A phenylalanine flanked by lysines, in a loop near the end of the chain, is the most distinctive residue of this site. The target is a transposase putative helix-turn-helix domain-containing protein from Cyanophyceae, and the design is a helical minibinder of 87 residues. Every structure and binding change here is computed, and none is measured in the lab.

Target sequence: MQSIKTKLKVNNYQKTILAKHAGVARHAYNWGLATCIKEYEETKKRPSAITLHKRLVAEVKSVNPWYYEVSKCAPQQALRDLERAFKNFLTIPSRGFPKFKKKVEKTIFI

Starting binder: EEAFLRYLKSMLRGNPSFRSLLGPEYEDLSDEAVDNINRVYELLFQEGDVSAAVELMDSFSDHTADAFNAVLGAADRRFFDGEDDDQ

A model of the two together, with the target as the first chain:
């Protein structure tokens, strides 16, 4: 009996693009978190995801051209995820302060 | 004064108590790893160079990254658990 676990067939180009999307999302998330920590220390306010995205375009994408190799949705979604992580931290007692994301070292191919 | 960020900056500054605040599982950090964590502090809070700080953190080994994130968790517990005052 065949399992329903069907591998997606991806070529090397598709694997590269997926890794670039993941790398951009992680970098944007970590940059956003570091920016929030710094800005809160300076202004006692945490910037919104919209504000962070405008700053990311101006300050990060302009000097990191590999950001343009992926969909602009990847960094946008990462900053929305960060905003949700802060909201969860502030509203859900079991949720801790958002953490910097580590590189993904394990890739499981089935 | 703002306790969370002051506490975080103190833990990341690289004074000798840094390792002892993290507990025994991080006492095996090399001096180089501790210096790199302190460099993130300098980049964020003294130089204001968030992008450089993120790039340095991205270079951390898993153990060093776990130590850095443990600093954030320790500051969070002090900030929100109400045990940050010495009563």
């Amino acid at each position: 009996m065949q399992s329903i676990k069907t591998k997606l067939k991806v070529n090397n180009y598709q694997k590269t693009i997926l890794a670039k999307h993941a790398g951009v999302a992680r970098h944007a998330y970590n940059w956003g978190l570091a920016t929030c920590i710094k800005e809160y220390e300076e202004t006692k306010k945490r910037p919104s995801a919209i504000t962070l995205h405008k700053r990311l375009v101006a300050e990060v994408k302009s000097v990191n051209p590999w950001y343009y190799e992926v969909s602009k949705c990847a960094p946008q979604q990462a900053l929305r995820d960060l905003e949700r992580a802060f909201k969860n931290f502030l509203t859900i007692p079991s949720r801790g302060f958002p953490k910097f994301k580590k590189k993904v070292e394990k890739t499981i191919f089935i | 004064e703002e306790a969370f960020l002051r506490y975080l900056k103190s833990m990341l500054r690289g004074n000798p108590s840094f390792r002892s605040l993290l507990g025994p599982e991080y006492e095996d950090l090399s001096d180089e790893a501790v210096d790199n964590i302190n460099r993130v502090y300098e980049l964020l809070f003294q130089e204001g160079d968030v992008s450089a700080a993120v790039e340095l953190m991205d270079s951390f080994s898993d153990h060093t990254a776990d130590a850095f994130n443990a600093v954030l968790g320790a500051a969070d517990r002090r900030f929100f658990d109400g045990e940050d005052d010495d009563q």

The binder's Met57, Phe68 and Leu72 gather around that phenylalanine, target Phe100. Each variant is made from the current lead, initially the starting binder.

Should P16G, D58A and N69A together be avoided? Binder Pro16, in helix 2, has no steady target contact. Asp58, in helix 4, forms salt bridges with target Arg26 and Lys103, while Asn69, in helix 5, rests against target Lys99 and hydrogen-bonds to the Phe100 backbone. Yes, predicted binding drops sharply, leaving no reliable pose. Lost polar contacts are a likely cause, though the three effects cannot be separated.

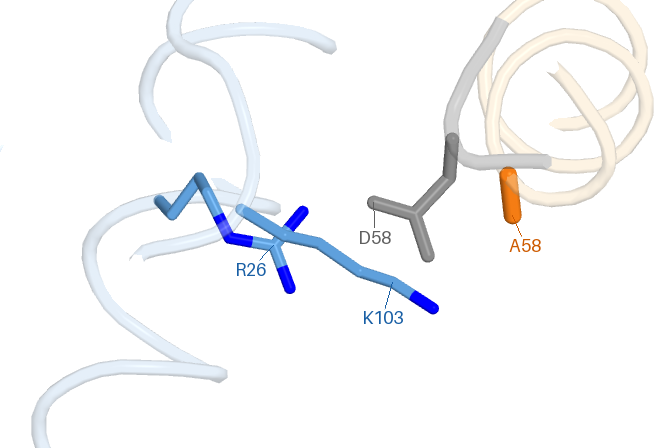
D58A is overlaid on the lead's pose near target Arg26 and Lys103, with the old side chain gray, the new one orange and target residues blue. Throughout, dashed lines are the polar contacts of just the one model drawn; the text goes by what most predictions agree on, which may be fewer bonds.

Does pairing L5W with N69A help or harm? Binder Leu5, in helix 1, lies against target Tyr40 and Glu41, and Asn69 holds the target loop's backbone. It harms predicted binding greatly, and the binder's placement becomes uncertain. Tryptophan's bulk, the missing hydrogen bond or both could be responsible.

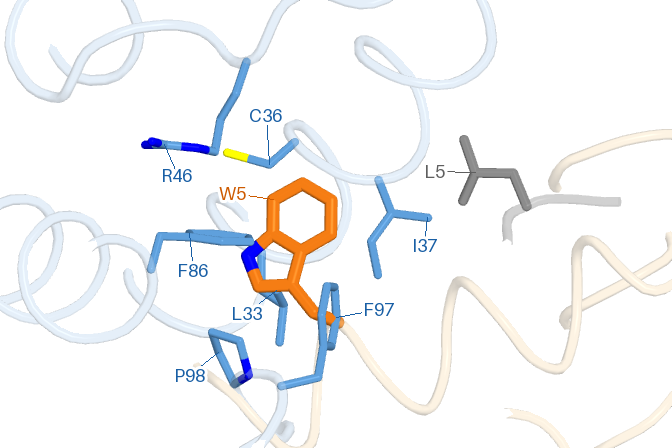
L5W is overlaid on the lead's pose with target Leu33, Cys36, Ile37, Arg46, Phe86, Phe97 and Pro98.

What does D62L do to affinity? Binder Asp62, in helix 5, only grazes target Lys102 and Glu105. Predicted affinity decreases steeply, with no dependable pose. Such light contacts hardly explain the loss, although an acid may suit this lysine-rich stretch better than a hydrophobic group.

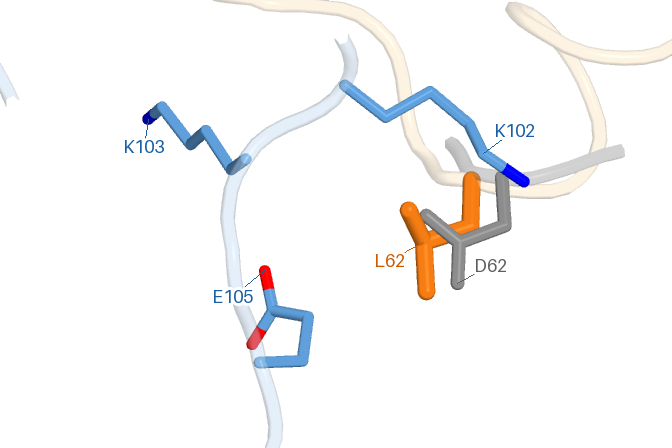
D62L is overlaid on the lead's pose beside target Lys102, Lys103 and Glu105.

Should D66E be avoided? Binder Asp66, in helix 5, makes a salt bridge with target Lys102. Yes, modelled binding drops, and the new contacts cannot be read with confidence. Glutamate keeps the charge but adds a methylene group, so reach may matter here.

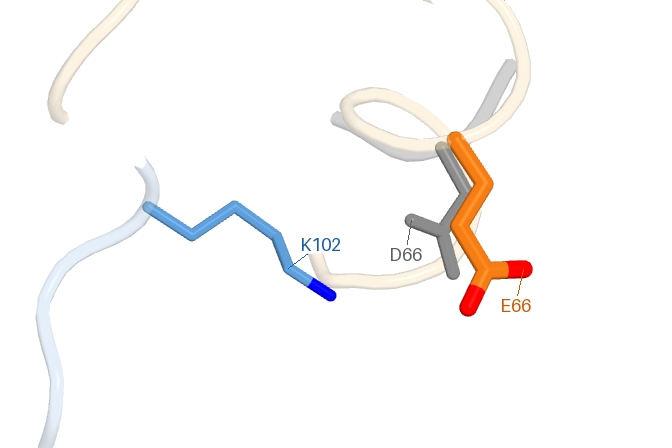
D66E is shown with target Lys102.

Is D76E a help or a harm? Binder Asp76, further along helix 5, sits against target Phe89 and Phe97. It harms predicted binding. Glu76 instead touches target Gly96 and hydrogen-bonds to the Phe97 backbone, while binder Arg6 comes close to target Lys44. The new bond may not repay the lost aromatic packing and the approach of two positive charges.

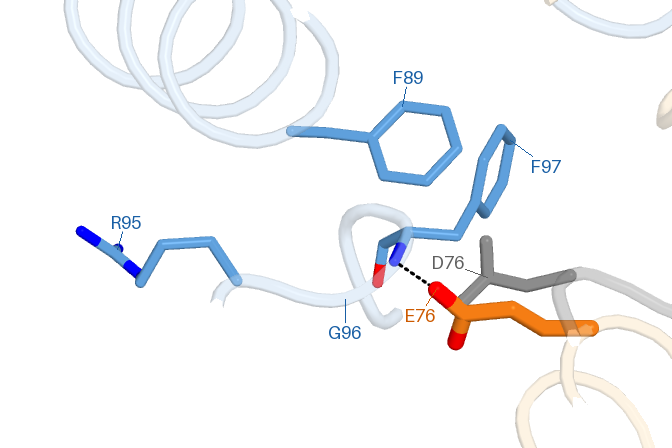
D76E is shown with target Phe89, Arg95, Gly96 and Phe97.

How does affinity respond to G48A? Binder Gly48, in the loop between helices 3 and 4, just brushes target Lys38. Computed affinity decreases greatly, and no clear pose emerges. That faint contact offers little explanation, but the loop may need a backbone shape that glycine adopts more easily than other residues.

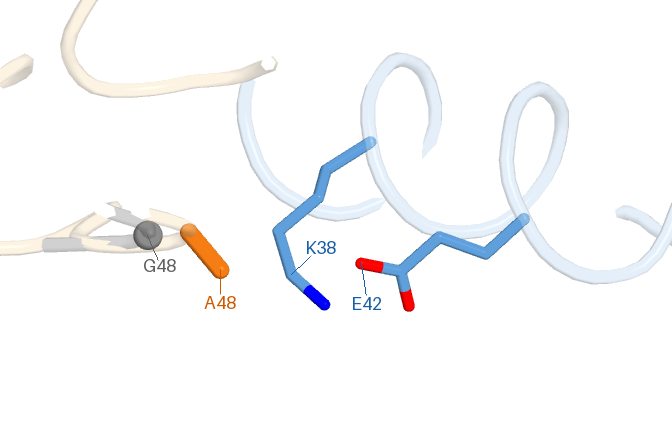
G48A is shown with target Lys38 and Glu42.

Is the combination of L5I, G48D and N69D one to avoid? Binder Leu5 meets target Tyr40 and Glu41, Gly48 skims target Lys38, and Asn69 bonds to the backbone of target Phe100. Yes, predicted binding falls far, with no trustworthy placement. Aspartate lacks both glycine's flexibility and asparagine's side-chain hydrogen-bond donor, and isoleucine branches differently from leucine, so any of the three could contribute.

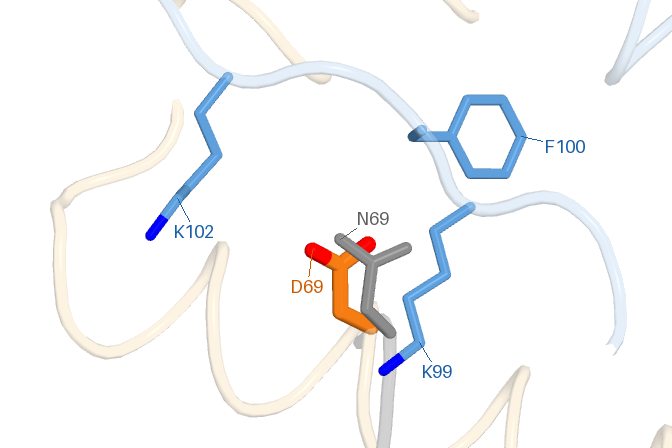
N69D is overlaid on the lead's pose near target Lys99, Phe100 and Lys102.

Do M57F and D62W together help or harm? Binder Met57, in helix 4, presses on target Phe100, and Asp62 lightly meets target Lys102 and Glu105. They harm modelled binding severely, leaving the pose unresolved. The rings may crowd the target loop, though losing Asp62 could be enough, as D62L suggests.

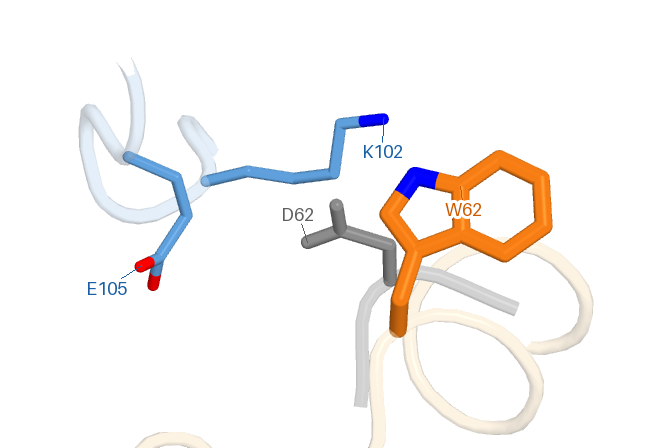
D62W is overlaid on the lead's pose beside target Lys102 and Glu105.

What is the effect of L5A with N69L? Binder Leu5 contacts target Tyr40 and Glu41, while Asn69 engages target Lys99 and Phe100. Predicted affinity decreases, and the arrangement of the complex is uncertain. Alanine offers less packing surface and leucine's side chain cannot hydrogen-bond, either of which might account for it.

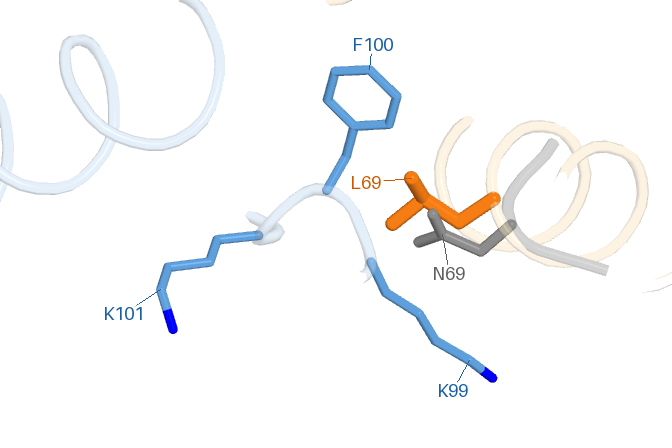
N69L is overlaid on the lead's pose near target Lys99, Phe100 and Lys101.

Should D58A and N69A be avoided when binder Pro16 stays in place? Asp58 pairs with target Arg26 and Lys103, and Asn69 with the backbone of target Phe100. Yes, computed binding again drops sharply, without a reliable pose. P16G is therefore unnecessary for such a loss, which points to one or both polar side chains.

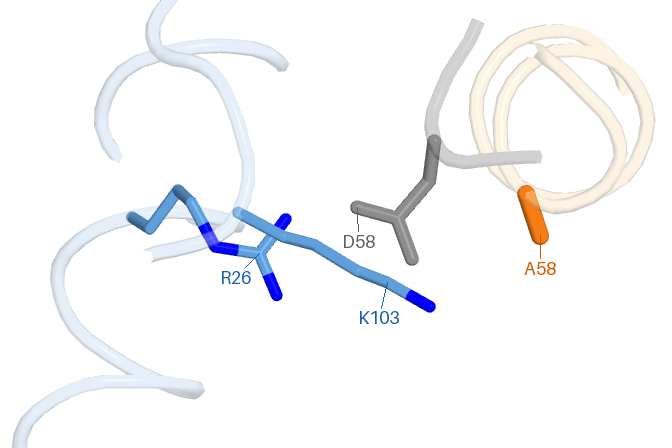
D58A is overlaid on the lead's pose with target Arg26 and Lys103.

Does D58I with L72E help or harm? Binder Asp58 bridges target Arg26 and Lys103, and Leu72, in helix 5, nestles against target Phe97 and Phe100. It harms predicted binding greatly, and no convincing pose remains. Removing a charge beside basic residues and adding one beside aromatic rings could each be costly.

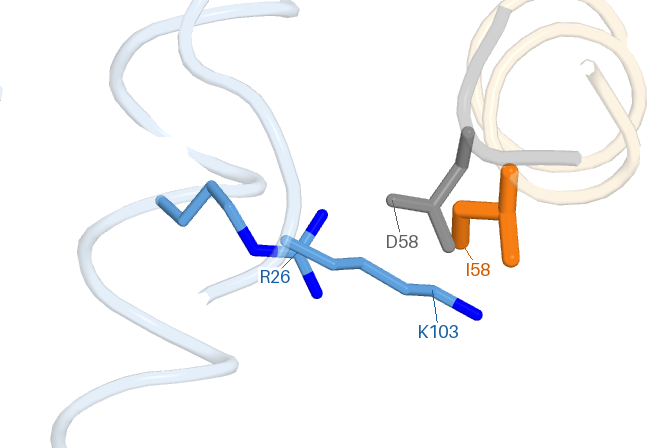
D58I is overlaid on the lead's pose near target Arg26 and Lys103.

What happens to affinity with V54Y, D58Y and L72I? Binder Val54, in helix 4, rests on target Asn30 and Trp31, Asp58 makes its salt bridges, and Leu72 touches target Phe97 and Phe100. Modelled affinity decreases steeply, with the pose left in doubt. The tyrosines may be too large for this face, and the lost charge or reshaped residue 72 may add to the cost.

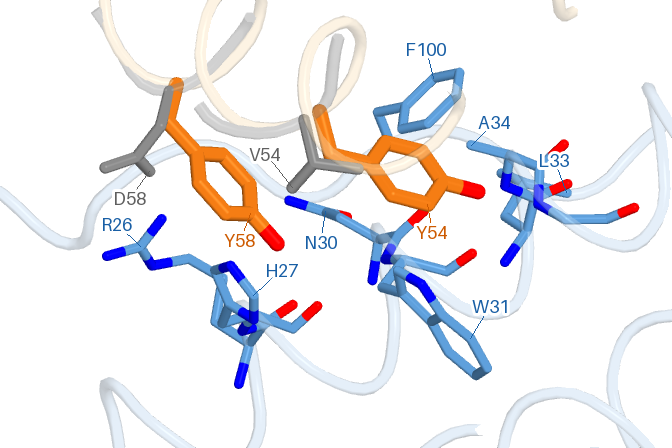
V54Y and D58Y are overlaid on the lead's pose with target residues including Arg26, His27, Asn30, Trp31 and Phe100.

Should V54Y be avoided on its own? Binder Val54 fits against Asn30 and Trp31 on a target helix. Yes, this mutation alone causes a large drop in predicted binding. Its contacts are uncertain, but there is probably too little room between the helices for a tyrosine ring.

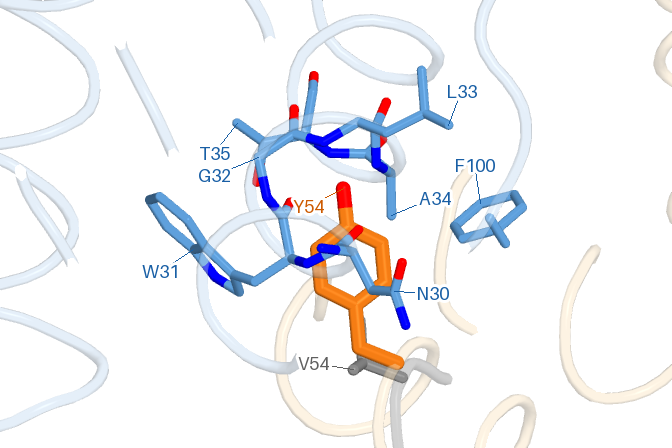
V54Y is overlaid on the lead's pose with target Asn30 through Thr35 and Phe100.

Does A65L help or harm? Binder Ala65, in helix 5, touches target Lys102. It helps predicted binding, and this variant becomes the current lead. Leu65 keeps that contact and also reaches target Phe100, while binder Glu2 gains a contact with target Lys44. The longer hydrophobic side chain plausibly fills space beside the ring and the lysine's hydrocarbon stem.

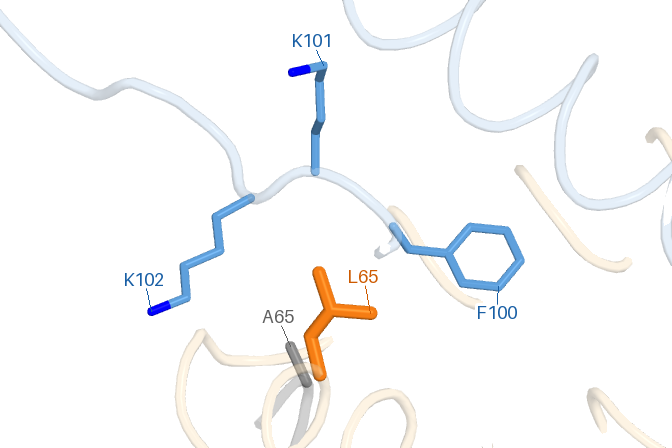
A65L is shown with target Phe100, Lys101 and Lys102.

How does affinity change when E2S, V54N and D76V join A65L? In the current lead, Glu2, in the opening loop, touches target Lys44, Val54 meets target His27 and Trp31, and Asp76 lies against target Phe89 and Phe97. Predicted affinity increases greatly, and all three mutations are carried forward. Ser2 hydrogen-bonds to target Glu41, and Val76 rests on target Phe97. Asn54 lies against target Arg26, makes a backbone hydrogen bond with it and also bonds to target Asn30.

The pose shifts as well. Binder Ala3 and Phe4 gain backbone hydrogen bonds with target Glu41, and Phe4 reaches target Ile37. Binder Leu5 leaves target Tyr40 and Glu41, and binder Phe45 also leaves Glu41. New hydrogen bonds and the removal of acids near a glutamate and an aromatic patch may all contribute, but no single mutation can take the credit.

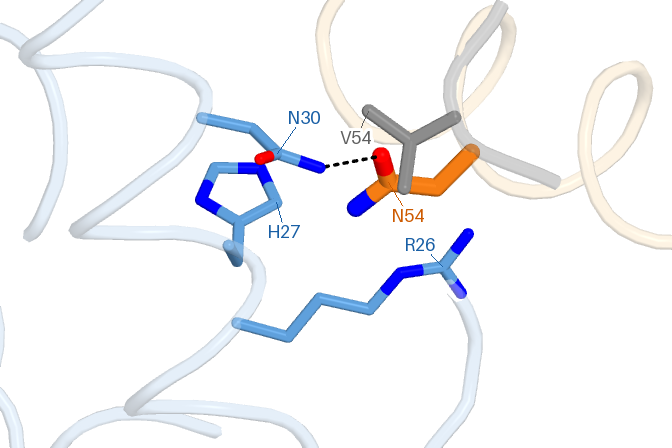
V54N is shown with target Arg26, His27 and Asn30, with the earlier binder overlaid on the new pose.

Should F68L with D81F be avoided? Both positions lie in binder helix 5, where Phe68 contacts target Phe100 and Asp81 has no steady target partner. No, the pair boosts predicted binding and joins the current lead. Leu68 still meets target Phe100, while Phe81 only grazes target Tyr40 and Phe89. Leucine may fit the ring more comfortably, or shedding an acid near aromatic residues may help; the contacts do not settle which.

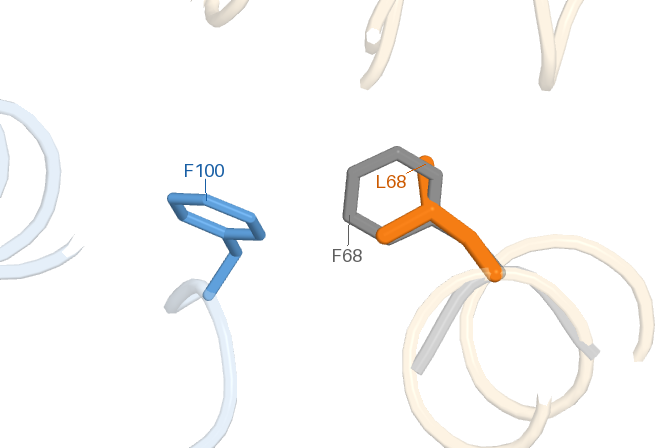
F68L is shown with target Phe100.

That variant is the best overall, carrying E2S, V54N, A65L, F68L, D76V and D81F. Its interface is modelled with confidence, and its predicted binding is far better than that of the starting binder.

Final binder: ESAFLRYLKSMLRGNPSFRSLLGPEYEDLSDEAVDNINRVYELLFQEGDVSAANELMDSFSDHTLDALNAVLGAAVRRFFFGEDDDQ

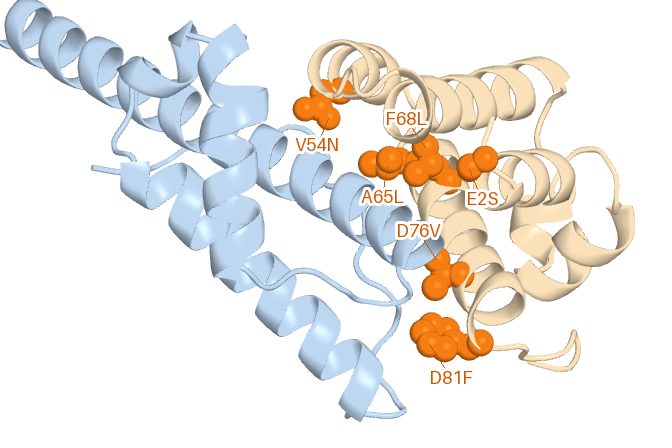
The whole final complex shows the target in pale blue and the binder in pale orange, with side chains that differ from the start as orange spheres.

What, then, does this target want from a binder? The predictions favor hydrophobic side chains around target Phe100, supplied by binder Leu44, Phe45, Met57, Leu68 and Leu72, with Val76 on target Phe97 and Leu65 along target Lys102. Around that core they favor acids facing the target's basic residues: in the final model, binder Asp58 pairs with target Arg26, and Asp62 with target Lys102. Compact, neutral hydrogen-bonding groups complete the preferred design, with binder Asn69 at the target's Phe100 backbone, Asn54 at its Asn30 and Ser2 at its Glu41, although each is varied to or from that residue only alongside other mutations.

On the binder, the predictions argue against tyrosine at position 54, leucine at 62, glutamate at 66 or 76, and replacing Gly48. They also disfavor every combination tried that gives up Asp58 or Asn69.